Side-chain substitutions in a minibinder against an Imm33 domain-containing protein

The starting design was a 78-residue helical minibinder, modelled with its first helix lying across the strands and adjoining loops of an immunity protein Imm33 domain-containing protein from Paraburkholderia. All structures and effects on binding described here were computed, and none was measured in an experiment.

Target sequence: MSRENHPDDAMRTVCARFGATFAGCDMSLKVGISRNVGEGVRPIHGIRLEPEGDTCGWYIWAGEFRDDLDFFVPLHAAHLHQWAPLVVPYLGLARGWRFLITETYEDVWLDPQPPF

Starting design: SEDLRNRGRFVAFQFEFWRKAKKLFREGMTQEGFEELFEDFLRDLEKMVAGLPQAEEFLREFRALKQRVRERLFGVSQ

Backbone model:
């Protein structure tokens, strides 16, 4: 018996686990990602914002937030399978959703944007 | 752990403030507008951290972030 292992299956599973509507992610679009995610730094944060230009809206970083202008670099979401496979199942969450994960920890939540 | 959760959510809050401030700055936000933005975020943070043992630390760090963001956006440009 072969198991179906479509990319969307994992994303749908995460969304269902947290009661989130599945939005999906066009993997040809870009995320903003800090270099230290690929270096194994933990925990990994993700926040999905309104898409701008060629981004799907995801910003992904590890450890503490840094306000350096070059902290985030663009990366095609499809390349996350290599760079940071741990985050891929969370990419289907809709804008406004956040995650905080390690190999053994998971926190996923929806925060409303401030009313600005 | 609960400490990891609280710290992580605070870090996400810091990111949201910085991101919003940059966006509004590109759209022409004044320093007065920045102060209003900060106060709105601060009120949300105060609710978020109410009763947490880290509350004073998070509030102090968020005020420090305000000063760094103000300097980065307004203090080095015309």
């Amino acid at each position: 018996m072969s198991r179906e292992n479509h990319p969307d299956d994992a994303m749908r599973t995460v969304c269902a686990r947290f009661g989130a509507t599945f939005a999906g992610c066009d993997m040809s679009l870009k995320v903003g990602i800090s270099r230290n995610v690929g270096e194994g730094v933990r925990p990994i944060h993700g926040i999905r914002l309104e898409p701008e230009g060629d981004t799907c809206g995801w910003y992904i970083w590890a450890g503490e937030f840094r306000d350096d202008l070059d902290f985030f670099v663009p990366l095609h979401a499809a390349h996350l399978h290599q760079w940071a496979p741990l985050v891929v199942p969370y990419l289907g969450l809709a804008r406004g959703w956040r995650f905080l994960i390690t190999e053994t920890y998971e926190d996923v939540w929806l925060d409303p944007q401030p009313p600005f | 752990s609960e400490d990891l959760r609280n710290r992580g959510r605070f870090v996400a809050f810091q990111f949201e403030f910085w991101r919003k401030a940059k966006k509004l700055f590109r759209e022409g936000m004044t320093q007065e507008g920045f102060e209003e933005l900060f106060e709105d975020f601060l009120r949300d943070l105060e609710k978020m951290v109410a009763g947490l043992p880290q509350a004073e630390e998070f509030l102090r760090e968020f005020r420090a972030l305000k000063q760094r963001v103000r300097e980065r956006l307004f203090g080095v440009s015309q």

On helix 1 of the binder, R9 formed a salt bridge with target D107 and rested on target W109, F15 sat among hydrophobic target side chains, and E16 and R19 paired with target R98 and E52, respectively. Helix 2 reached target F116 through F41, while R68 and R72 of helix 3 paired with target D67. Every substitution below was made in the binder, and each mutant was compared with the template, the best design up to that point.

The mutant R9V/F15N was expected to be a far weaker binder than the starting design, which remained the template. It could not be placed on the target with confidence, so its contacts were unknown. Valine lacked the charge with which R9 had met target D107, and asparagine was a small, polar replacement for a ring that had touched target I47, L49, Y59, W61, F65 and F72. Either loss could have contributed.

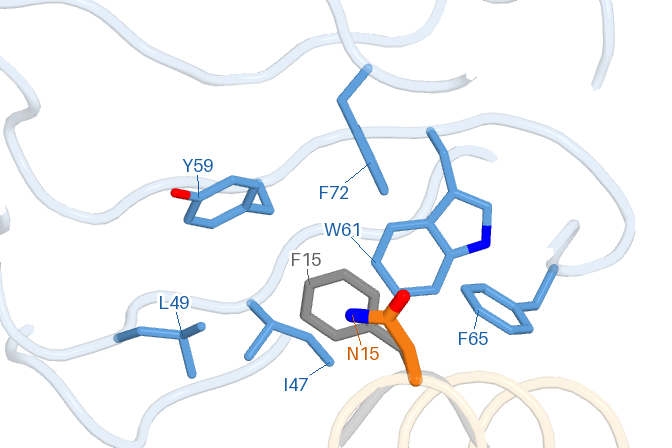
F15N, with the mutant laid onto the earlier pose beside target I47, L49, Y59, W61, F65 and F72; the old side chain is gray, the new one orange and the target blue. The close-ups each come from a single predicted structure, whose polar contacts are dashed; only those that persist from model to model count as bonds in the text.

V11S/K20Y was expected to be a far stronger binder and became the template. In helix 1, V11 had lain against target H45, W61, E64 and F65, whereas serine formed hydrogen bonds with W61 and the backbone of F65. Y20 kept the lysine's contact with target F116, now offering an aromatic ring, and binder R7 lost its salt bridge with target E64. Both a well-placed hydroxyl and a better partner for phenylalanine were plausible benefits, but their shares could not be separated.

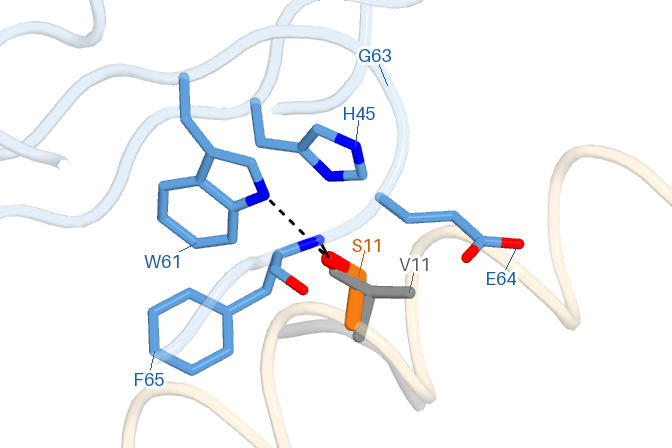
V11S, with target H45, W61, G63, E64 and F65.

On helix 2, D40Y/D44R gave what was expected to be a stronger binder, and both substitutions were carried forward. The aspartates had only grazed the target's proline-rich tail. Y40 lay against target P114, P115 and F116, a suitable setting for an aromatic ring, while binder Y20 and L24 gained contacts with the same tail. R44 came near the like charge of target R98, which offered no evident advantage. Closer packing around the tail, or the removal of the acidic groups, may have accounted for the gain.

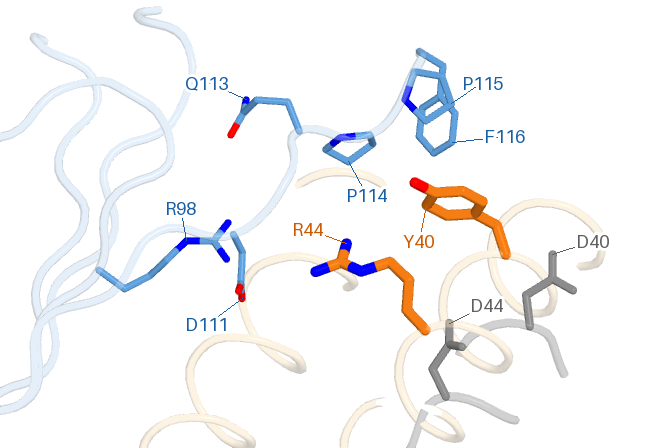
D40Y and D44R, with target R98, D111 and Q113 to F116.

W18F/L65I left predicted binding about the same and was not retained. In helix 1, phenylalanine preserved the tryptophan's contacts with target F65 and D67 but not L69. In helix 3, isoleucine lost the leucine's contact with target D67. The hydrogen bond from binder S11 and the salt bridge from binder R68 also disappeared, so this set of losses appeared tolerable.

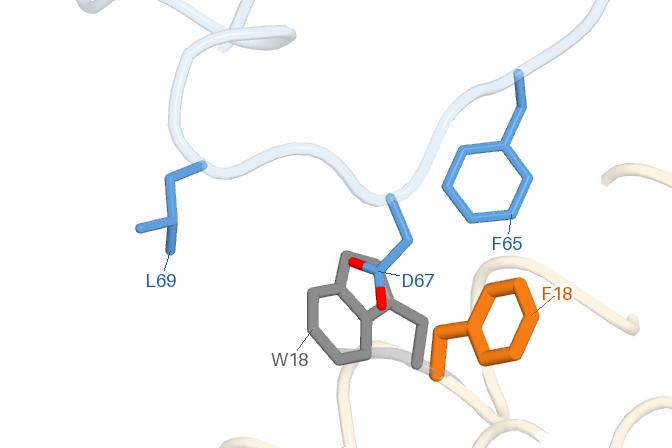
W18F, with target F65, D67 and L69.

With R9Y alone, the design was expected to be a far weaker binder, and the template stood. Tyrosine still lay on target W109 and formed a hydrogen bond with target D107, but the salt bridge was gone. Binder L4 and W18 also lost contacts with target L100 and L69, respectively. The result suggested that a neutral hydrogen bond could not replace a positive charge held beside both a carboxylate and an indole ring.

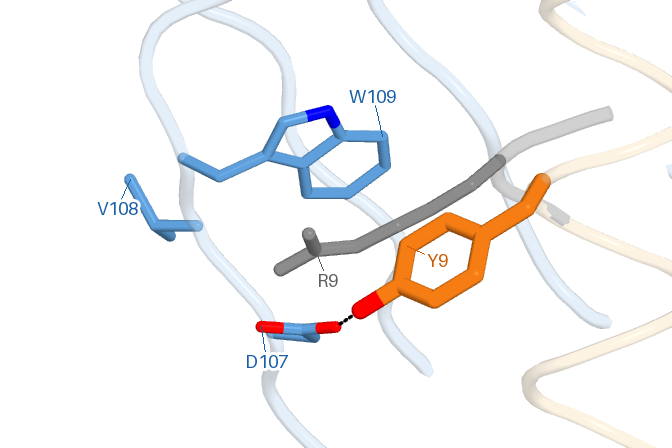
R9Y, with target D107, V108 and W109.

A far weaker binder was also expected from R9L/A12D, which was discarded. Leucine kept the contact with target W109 but offered D107 no partner. One turn along the helix, A12 had made only glancing contacts, whereas D12 touched target W61, formed a hydrogen bond with H45 and paired with R98. These additions did not rescue the mutant. The missing arginine was a likely cause, although a cost from placing aspartate against an aromatic surface could not be excluded.

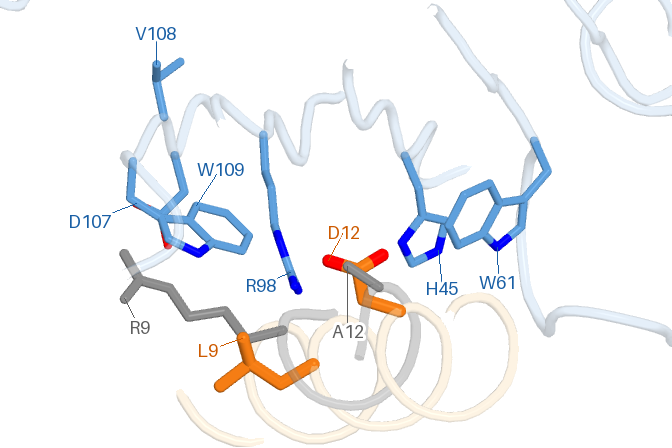
A12D and R9L, with target H45, W61, R98, D107, V108 and W109.

S11M/Y40V was expected to be a weaker binder and was set aside. Methionine exchanged the serine's hydrogen bond to target W61 for packing against H45, E64 and F65, much as the original valine had packed. V40 only brushed target P115 and F116, which the tyrosine had covered. The pattern fitted a preference for a small polar residue at position 11, but the simultaneous loss on helix 2 left this uncertain.

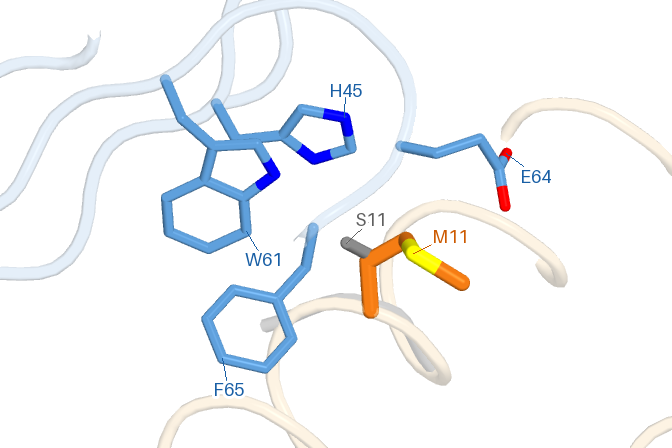
S11M, with target H45, W61, E64 and F65.

For R9N/F41Y, the expectation was a far weaker binder, and neither substitution was kept. The short, neutral asparagine formed a hydrogen bond with target R98 in place of the arginine's contacts with D107 and W109. Binder R5 came to lie against those residues, apparently without compensating. On helix 2, Y41 lost the phenylalanine's contact with target F116 and scarcely reached P115, so both ends of the interface were disturbed.

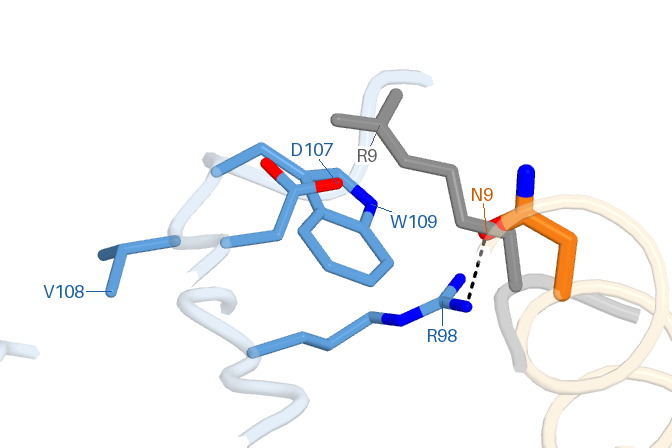
R9N, with target R98, D107, V108 and W109.

The single substitution R19Y was expected to make a stronger binder and entered the template. Tyrosine kept the packing against target L49 and Y59 while giving up the arginine's hydrogen bond to Y59 and salt bridge with E52. Binder K23, one turn further along helix 1, took over the pairing with E52. The ring probably suited this hydrophobic patch better than a flexible, charged side chain, while the acidic target residue still had a partner.

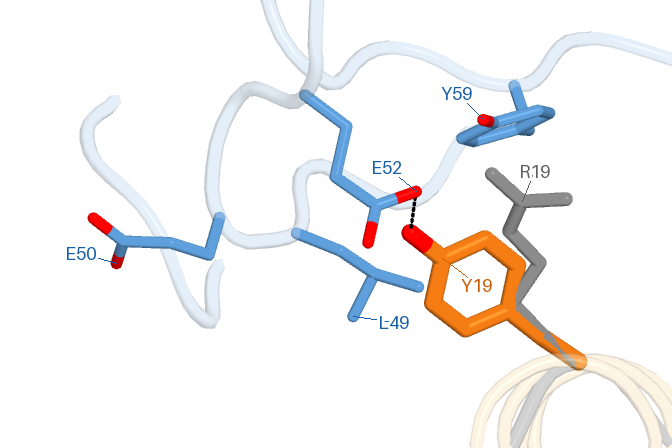
R19Y, with target L49, E50, E52 and Y59.

E36R made no appreciable difference to predicted binding, and the template was unchanged. Neither glutamate nor arginine at this helix 2 position made a persistent contact with the target, which probably explained why reversing the charge mattered so little.

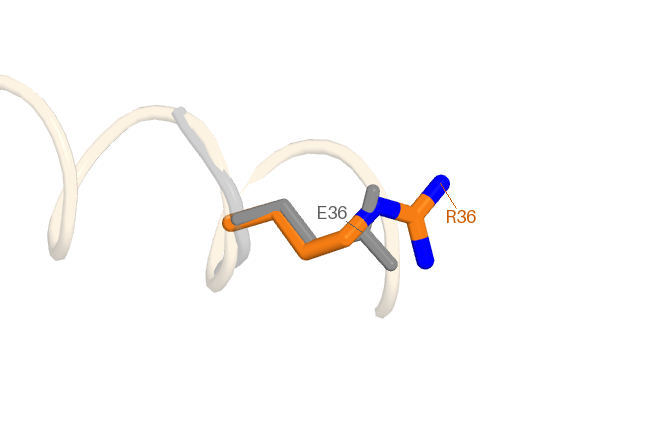
E36R, with no target residue near enough to be drawn.

W18Y was expected to bind about as well as the template and was not adopted. Tyrosine retained the contacts with target F65 and D67, lost the one that tryptophan made with F72 in this template, and added a hydrogen bond to the backbone of D67. Together with the earlier phenylalanine, it suggested that this site accepted different aromatic rings.

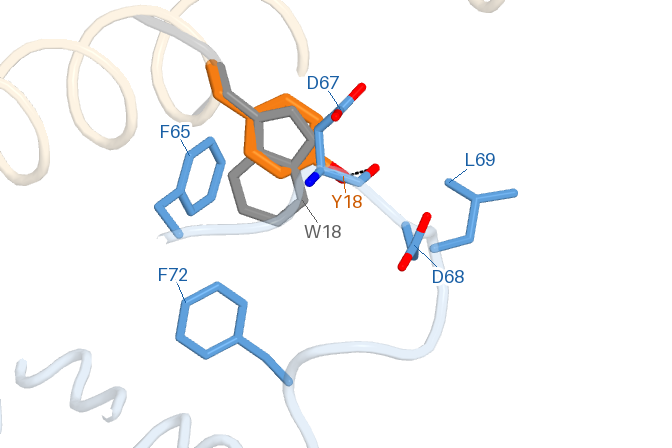
W18Y, with target F65, D67, D68, L69 and F72.

R5Y/Y20N was expected to be a weaker binder, so the template was kept. Near the start of helix 1, Y5 rested on target D107, which the arginine had only skimmed. N20 still touched target F116 but no longer reached P114, and binder K23 lost its salt bridge with target E52. A small amide may have covered the tail less well than tyrosine, though the removal of a positive charge near D107 could also have mattered.

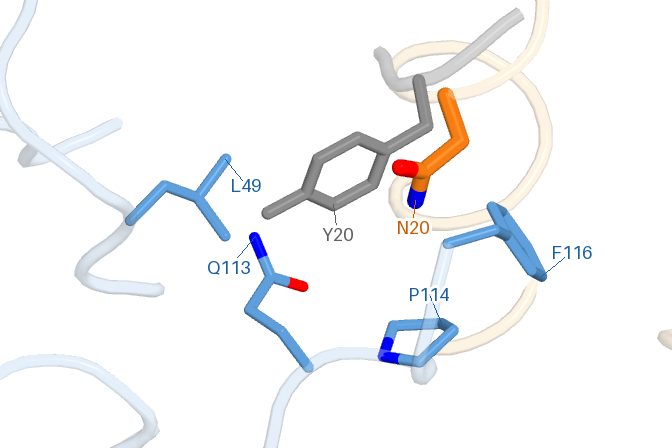
Y20N, with target L49, Q113, P114 and F116.

Predicted binding was essentially unchanged by Q14L/R44Q, which was not carried forward. Leucine lay against target F65 as glutamine had. Q44 removed the like-charge approach to target R98 but made no lasting contact, and binder Y40 lost its contact with target P114. Unless opposing effects cancelled, neither position depended much on which of these residues it held.

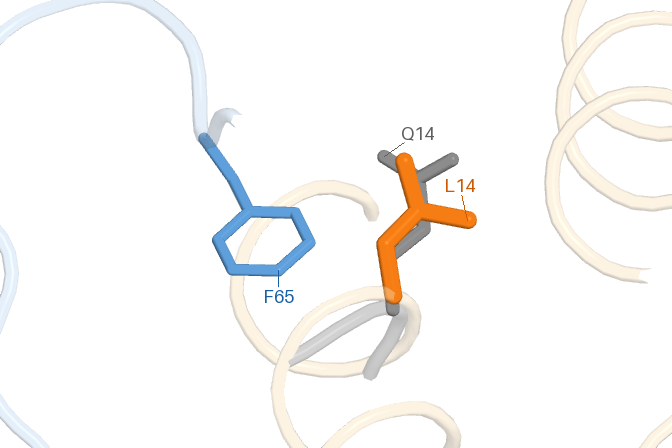
Q14L, with target F65.

E16D/Y40L was likewise expected to be a comparable binder and did not replace the template. The shorter aspartate kept the salt bridge with target R98, but lost the packing on I47 and lay near the like charge of D111. L40 made no regular contact with the target, although binder F41 gained one with P115. The contacts did not explain why these losses cost so little, and the result cast doubt on any strict need for tyrosine at position 40.

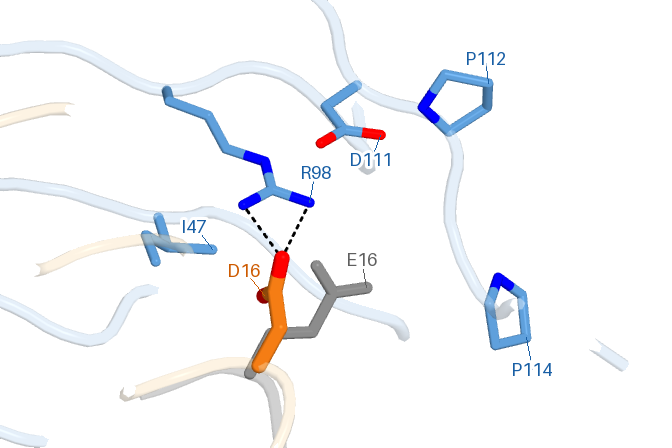
E16D, with target I47, R98, D111, P112 and P114.

R9M/Y20V produced what was expected to be a far weaker binder and was rejected. Methionine reached target W109 but could not form a salt bridge with D107. Valine touched target F116 without reaching P114, and binder R26 lost its pairing with target E52. The outcome matched every other replacement of R9, so the cost of V20 itself could not be judged.

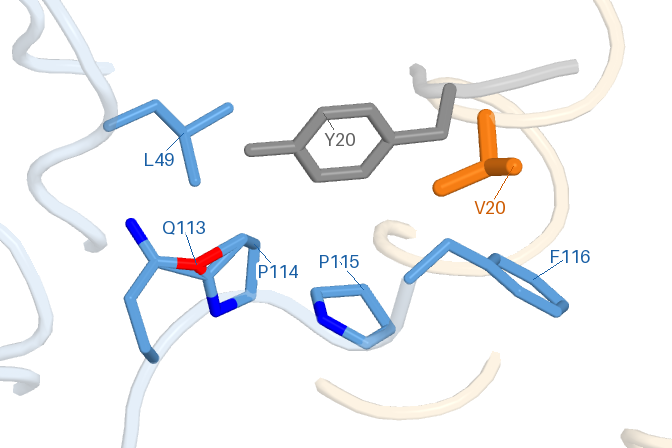
Y20V, with target L49, Q113, P114, P115 and F116.

With F15M/Y40K, the expected binding was about level with that of the template, which was retained. Methionine touched target I47, Y59, W61, F65 and F72, as phenylalanine had, and also reached L49, suggesting that a flexible hydrophobic side chain could fill this site. K40 made only slight contact with target F116, while binder Y20 shifted from target P114 to P115. The loss of the Y40 ring again appeared tolerable.

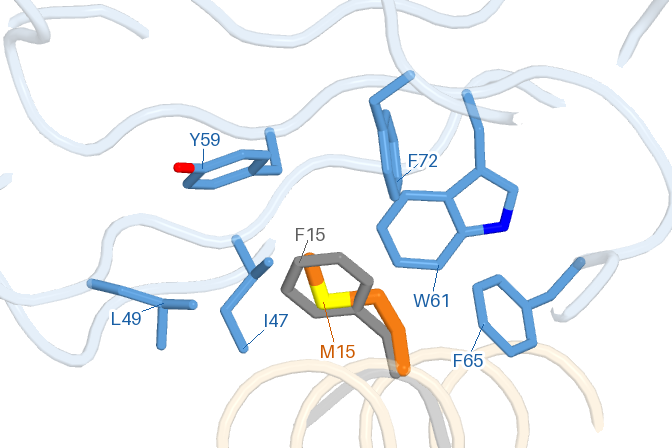
F15M, with target I47, L49, Y59, W61, F65 and F72.

The best design overall carried V11S/R19Y/K20Y/D40Y/D44R. It had a confidently modelled interface and was expected to be a far stronger binder than the starting design.

Final design: SEDLRNRGRFSAFQFEFWYYAKKLFREGMTQEGFEELFEYFLRRLEKMVAGLPQAEEFLREFRALKQRVRERLFGVSQ

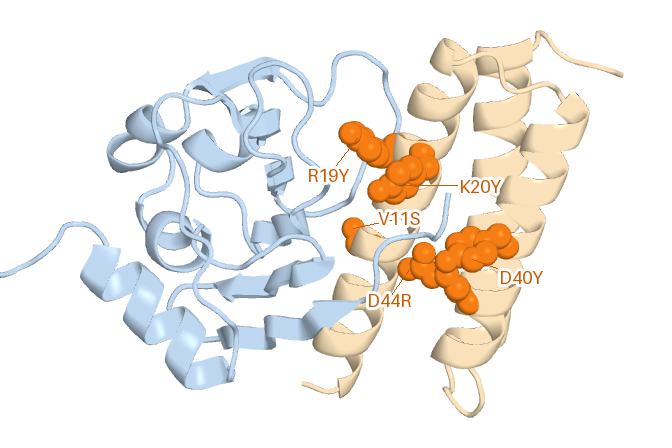
The whole final complex, with the target in pale blue, the binder in pale orange and the side chains that differ from the start as orange spheres.

Taken together, the predictions favored an interface carried mainly by helix 1 of the binder. The clearest preference was for arginine at position 9, against target D107 and W109. Position 15 suited a sizeable hydrophobic residue, phenylalanine or methionine, in the patch around target I47, Y59 and W61. Tyrosine was favored at position 19, against target L49 and Y59, with K23 nearby to pair with target E52. Serine at position 11, beside target W61, and tyrosine at position 20, against target P114 and F116, were favored together, though neither was tested alone. Position 18 accepted each aromatic ring tried, and position 16 paired with target R98 through either acidic residue. On helix 2, Y40 with R44 was preferred to the original aspartates, yet neither appeared indispensable. The predictions argued most firmly against a neutral residue at position 9, even one that kept its packing or a hydrogen bond. More tentatively, since each came with a second substitution, they argued against methionine at position 11 and small side chains at positions 15 and 20.